The target was the bacterial putative regulatory protein DESAMIL20_588.

Target sequence: MKICVNIGFGSIVNKERVIAILSPDSTPIKKLKDEFKNTGKIIDATKGKKTRAILITDSGHIIMSAIAPQTLAERINET

Starting nanobody, numbered sequentially along the chain: DVQLVESGGGLVQPGGSLRLSCAASESSLSGILMAWYRQGPGEQRELVAVINSRGYTLYADSVKGRFTISRDNAKNMVYLLMSNLRPEDTAVYYCNREYGGPWGQGTQVTVSS

Backbone model:
């Protein structure tokens, strides 16, 4: 079972800890803002490139990735 | 790919409850990020709730406190318990993997007095 997923530029996440994959342009901007204020835990895995996806984890972290959301979902849901 | 069938929709009065079911037939849902989406009349499909393999959940603000997503990996099912339903919850509800493949037919929920 593959448990670690590459989220760009060598950054790795435990796929079992991801709850949601959001587009930065998606409707739940309010939800993203509230999560940021509540946790204060933001991980920038973009290396300065355009953020393509926002990962929400069960630890309350928000992770920014330059990898497209569908690509991340495929990697996380890979069986 | 996973074949998903939604069921449990219907006509209900405001304030009522419904439990939606999502059954997978060809592959296990275990380990898969699962979600419920809905599409109201003339609207784009929107994310309602998500659940990960460990059972952690996240909800759209519009449904927090009223809807509960759950999963039963042994039965290969995902559920959406909807309480205190409002007319604006009227939509076709779909389950899928987050950013997943083809959509099923969905199940219609109509909240009308």
């Amino acid at each position: 079972m593959k448990i670690c997923v590459n989220i760009g530029f060598g950054s790795i996440v435990n796929k079992e800890r991801v709850i949601a994959i959001l587009s930065p342009d998606s409707t739940p901007i309010k939800k993203l803002k509230d999560e940021f204020k509540n946790t204060g835990k933001i991980i920038d895995a973009t290396k300065g490139k355009k953020t393509r996806a926002i990962l929400i984890t069960d630890s309350g972290h928000i992770i920014m990735s330059a990898i497209a959301p569908q690509t991340l979902a495929e990697r996380i849901n890979e069986t | 790919d996973v074949q998903l069938v939604e069921s449990g929709g219907g006509l209900v009065q405001p304030g009522g409850s419904l439990r939606l079911s999502c059954a997978a037939s060809e592959s296990s849902l275990s380990g898969i990020l699962m979600a419920w989406y809905r599409q109201g009349p003339g609207e784009q499909r929107e994310l309602v709730a998500v659940i990960n393999s460990r059972g952690y959940t996240l909800y759209a603000d519009s449904v927090k406190g009223r809807f509960t997503i759950s999963r039963d990996n042994a039965k290969n099912m995902v559920y959406l318990l909807m309480s205190n339903l409002r007319p604006e919850d009227t939509a076709v509800y779909y389950c899928n993997r987050e950013y997943g493949g083809p959509w099923g037919q969905g199940t219609q929920v109509t909240v009308s007095s």

All structures and outcomes here were computed, and none was checked by experiment.

The first design carried E98->L in CDR3, where the glutamate had rested against target A20 and hydrogen-bonded to the backbone of I21. The substitution was predicted to be damaging, and the starting nanobody remained the current lead. No reliable binding mode emerged, but leucine's side chain cannot form hydrogen bonds, which may explain the loss.

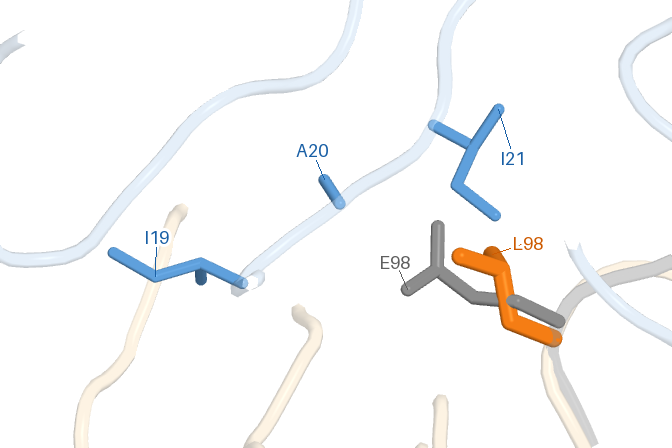
E98->L is shown with the old side chain in gray, the new one in orange, and target I19, A20 and I21 in blue. In every panel, a dashed line is a polar contact in that particular model; a bond that most other predictions lack is treated as absent in the text.

N52->R/R54->K altered CDR2. N52 had hydrogen-bonded to the target backbone at E16 and V18, while R54 had lain against E16 and R17 and formed a salt bridge with D58. The pair was predicted to be severely damaging, and the nanobody could not be placed with confidence. Arginine was perhaps too long for the asparagine's bonds, though the lysine may have contributed.

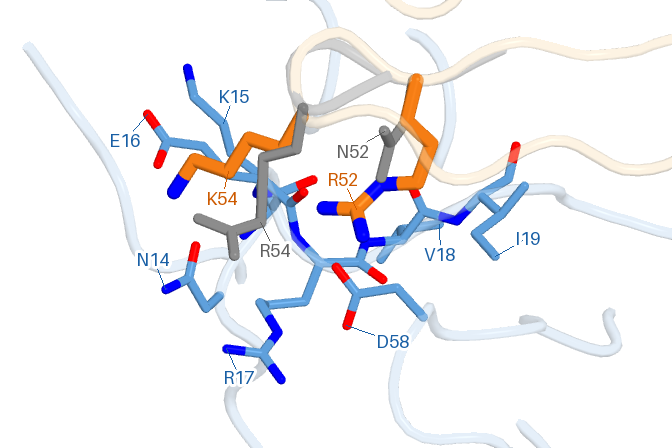
N52->R/R54->K is overlaid on the earlier pose, near target E16, R17, V18 and D58.

In S53->A/Y99->F, the serine had only grazed target E16, whereas the tyrosine had contacted I21, P69, Q70 and A73 and hydrogen-bonded to the I21 backbone. This combination was predicted to be damaging and gave no dependable pose. Removal of the tyrosine hydroxyl seemed the likelier cause, although the two effects were not separated.

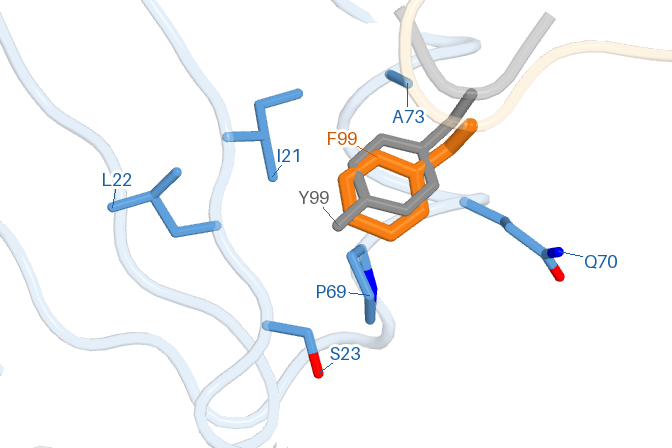
Y99->F appears among target I21, P69, Q70 and A73.

E98->I replaced the glutamate that lay on target A20 and bonded to the I21 backbone. It was predicted to be highly damaging, and its contacts remained uncertain. Like leucine, isoleucine lacks a polar group, and its branching close to the main chain may have made the fit poorer still.

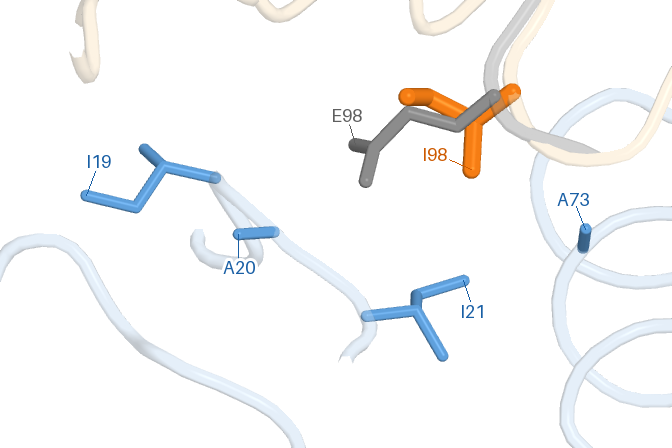
E98->I is drawn beside target I19, A20, I21 and A73.

In CDR1, G31->T/I32->N changed a glycine that brushed target I76 and N77 and an isoleucine that leaned on N77. Together the substitutions were predicted to be advantageous, and this design became the current lead. T31 made only glancing contact with N77, but N32 stayed against it and added a hydrogen bond to its backbone. An amide probably suited this polar helix end better than a hydrocarbon, though a contribution from T31 could not be excluded.

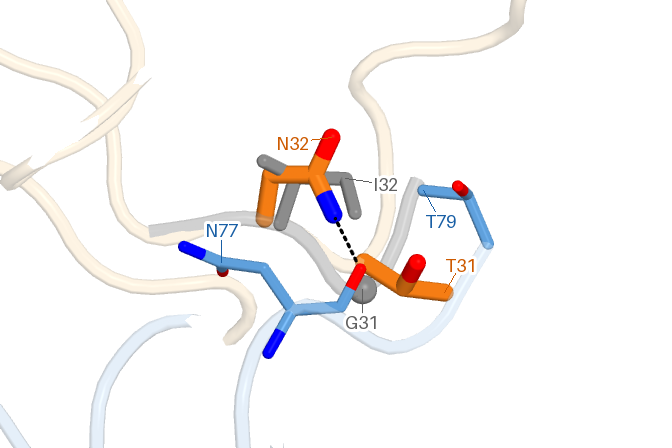
G31->T/I32->N is shown with target N77 and T79.

The next design, L58->Y/E98->H, replaced a CDR2 leucine touching target I56 and the CDR3 glutamate bonded to the I21 backbone. It was predicted to be advantageous, and both substitutions were carried forward. Y58 reached target A20 and L22 as well as I56. H98 kept the hydrogen bond and lay against both A20 and I21, while binder V50 lost its contact with I19. The two rings plausibly covered more of the hydrophobic strand while keeping its backbone satisfied, but neither could be credited alone.

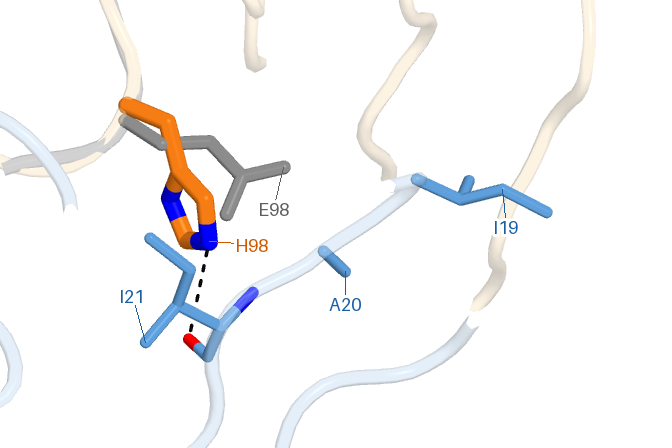
E98->H appears alongside target I19, A20 and I21.

L29->I changed a CDR1 residue that had no lasting contact with the target. Predicted to be advantageous, it joined the current lead. The isoleucine made no lasting contact either, so the interface did not explain the gain. An effect on the loop's shape was one possibility.

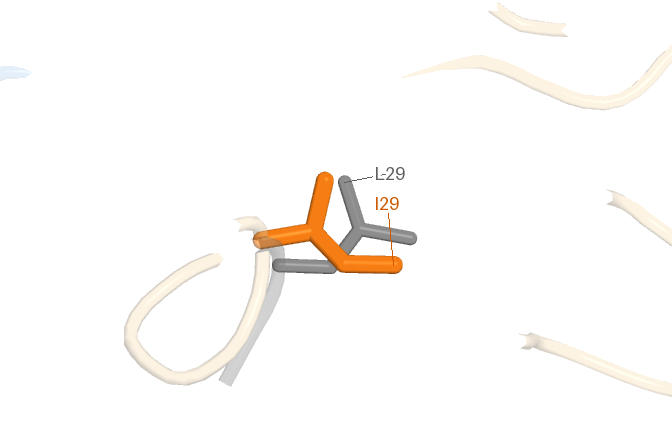
L29->I is shown with no target residue near enough to draw.

G101->T added a side chain at a CDR3 position that had not steadily engaged the target. The substitution was predicted to be tolerated, with essentially no net change, and was not retained. T101 also stayed clear of the target. A hydrogen bond that the current lead made between its Y99 backbone and target Q70 disappeared, apparently at little cost.

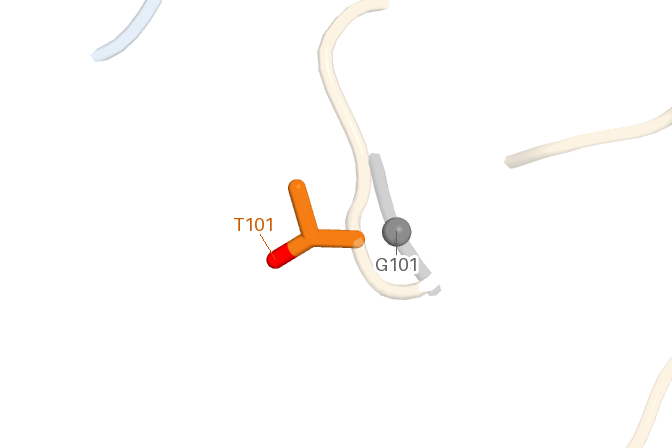
G101->T is pictured without target residues, none being close by.

R54->G/H98->L removed the arginine paired with target D58 and the histidine that bonded to the I21 backbone and, through its own backbone, to N77. The result was predicted to be damaging. G54 had no steady partner, and L98 still touched A20 and I21 but made neither hydrogen bond. The bond between binder Y99 and target Q70 was also absent. Nonpolar contact seemingly could not replace these polar links, although the share of each substitution was unknown.

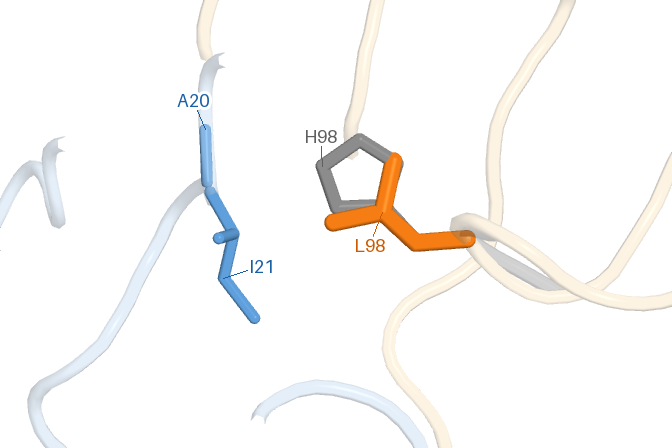
H98->L is drawn next to target A20 and I21.

In L33->I/Y99->F, the CDR1 leucine had nestled among target V18, I19 and I76, and the tyrosine had offered its hydroxyl to the I21 backbone. These substitutions were predicted to be damaging. I33 kept its main-chain bond to target N77 but no longer reached I19. F99 preserved the ring's packing without the hydrogen bonds to I21 and Q70. Either the reduced hydrophobic contact or the missing bonds could have been responsible.

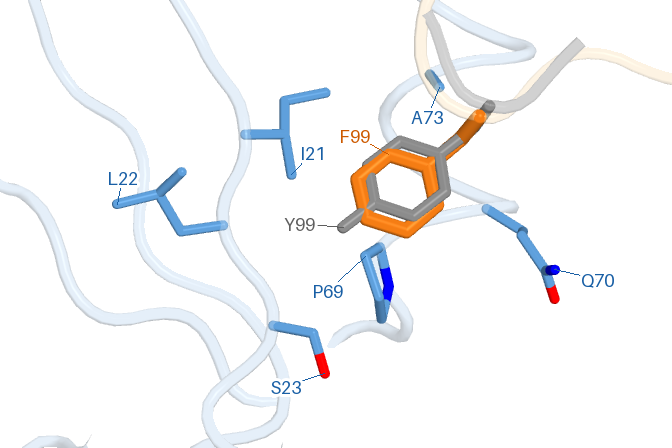
Y99->F is shown against target I21, P69, Q70 and A73.

N32->H exchanged the asparagine bonded to the backbone of target N77. This single substitution was predicted to be severely damaging. Histidine still touched N77, but the hydrogen bond was gone. Since isoleucine had also made contact without bonding, the position appeared to need a precisely placed polar group, which the amide supplied and the bulkier ring did not.

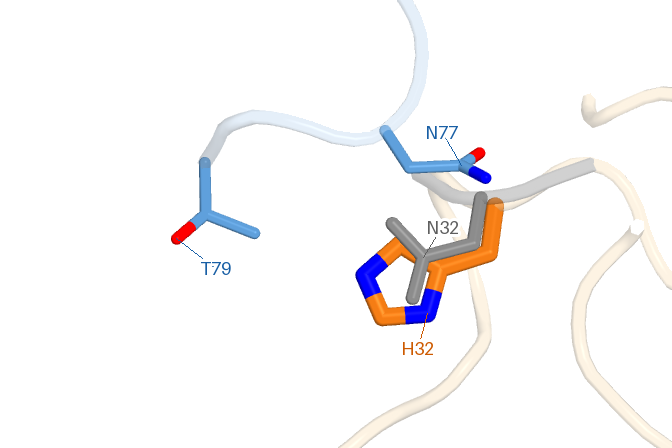
N32->H appears with target N77 and T79.

S53->K/T57->R put positive charges at two CDR2 positions that had only skimmed target E16 and I19, respectively. The change was predicted to be damaging. K53 nevertheless gained a salt bridge with E16, and R57 remained in marginal contact with I19, so the contacts did not account for the outcome. In general, an exposed ion pair may return little once desolvation and lost flexibility are paid for.

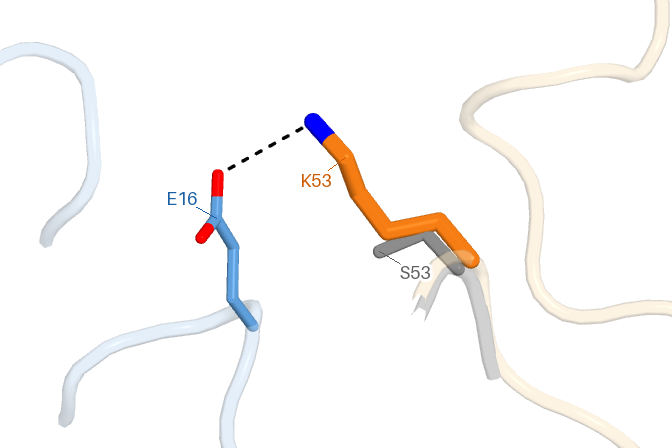
S53->K is drawn beside target E16.

With H98->V, the design gave up the ring that lay on target A20 and I21 and bonded to the I21 backbone. Valine was predicted to be highly damaging, and no trustworthy pose was found. The result echoed that for isoleucine, suggesting that a nonpolar, beta-branched side chain was especially ill suited to this stretch of strand.

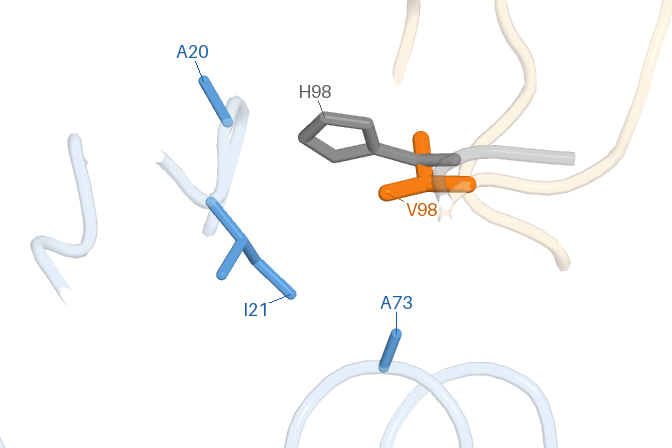
H98->V is shown near target A20, I21 and A73.

L33->I/Y99->T revisited the leucine set among target V18, I19 and I76 and the tyrosine spanning I21, P69, Q70 and A73. The pair was predicted to be damaging. I33 retained only its main-chain bond to N77, and T99 scarcely reached Q70, A73 and E74. Binder N32 lost its bond to N77, while the backbone of binder R97 gained one. Reduced packing at both positions probably loosened the fit across the target's strand and helix.

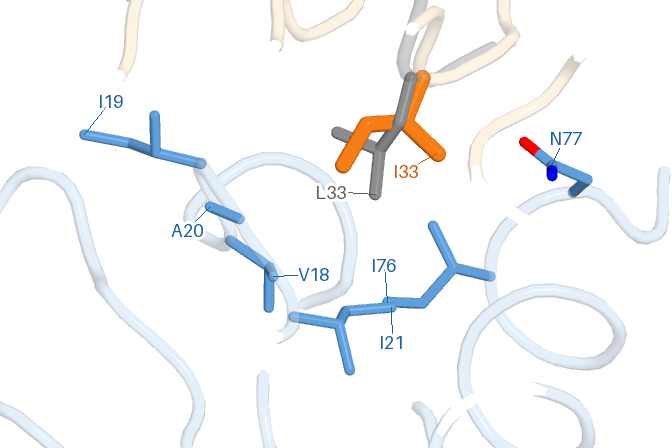
L33->I appears among target V18, I19, I21, I76 and N77.

N52->Q/Y56->H lengthened the amide bonded to the target backbone at E16 and V18 and shrank the ring lying on I19 and D58. This design's changes were predicted to be damaging. H56 kept the same partners, but Q52 bonded only to E16, though it still touched I19. The extra methylene may have spoiled the geometry for bonding to both sites, although the smaller ring could also have mattered.

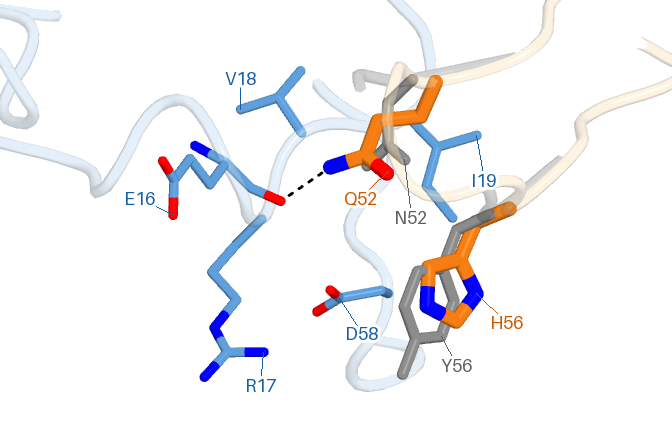
N52->Q/Y56->H is shown with target E16, V18, I19 and D58.

N52->W/Y58->I replaced that same backbone-binding asparagine along with the tyrosine covering target A20, L22 and I56. The combination was predicted to be severely damaging and left the binding mode unresolved. Tryptophan was probably too large for the asparagine's site, and isoleucine may have lacked the tyrosine's reach.

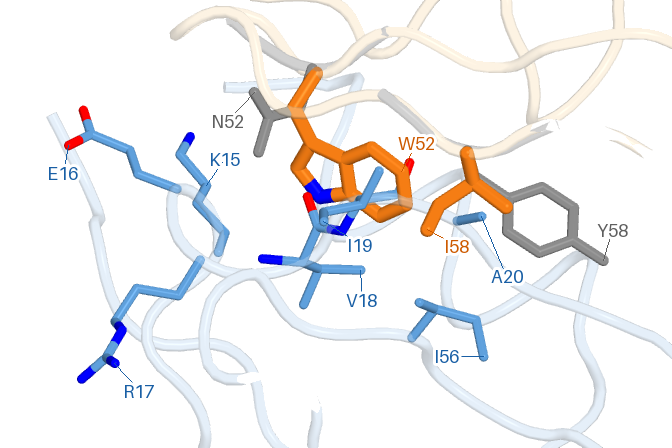
N52->W/Y58->I is overlaid on the earlier pose, near target E16, V18, A20 and I56.

The best design overall carried L29->I/G31->T/I32->N/L58->Y/E98->H, a set predicted to be strongly advantageous relative to the start, with a confidently modelled interface.

Final sequence: DVQLVESGGGLVQPGGSLRLSCAASESSISTNLMAWYRQGPGEQRELVAVINSRGYTYYADSVKGRFTISRDNAKNMVYLLMSNLRPEDTAVYYCNRHYGGPWGQGTQVTVSS

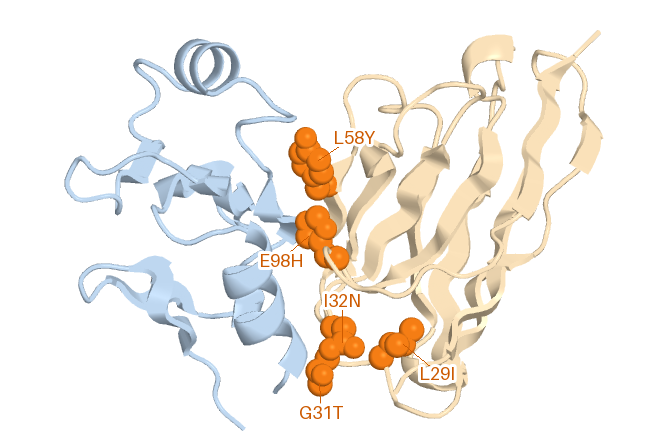
The whole final complex is shown with the target in pale blue, the binder in pale orange and the substituted side chains as orange spheres.

For this target, the predictions favored a binder that covered the hydrophobic stretch from V18 to L22 while hydrogen-bonding to the target's main chain. Four binder side chains supplied those bonds: compact amides at N32 (to N77) and N52 (to E16 and V18), and polar rings at H98 and Y99 (both to I21). Around them, the favored design packed with leucine at 33 and tyrosines at 56 and 58, and formed salt bridges from R54 to target D58 and from framework D61 to target K31. Isoleucine was preferred at binder position 29 for reasons the contacts did not reveal.

At the interface, the evidence was firmest for binder positions 32 and 98, where single substitutions were examined. The predictions disfavored histidine at 32 and aliphatic residues at 98, especially beta-branched ones. Paired substitutions argued more tentatively against enlarging N52, placing isoleucine at 33, removing the hydroxyl or ring of Y99, and adding positive charge at 53 and 57.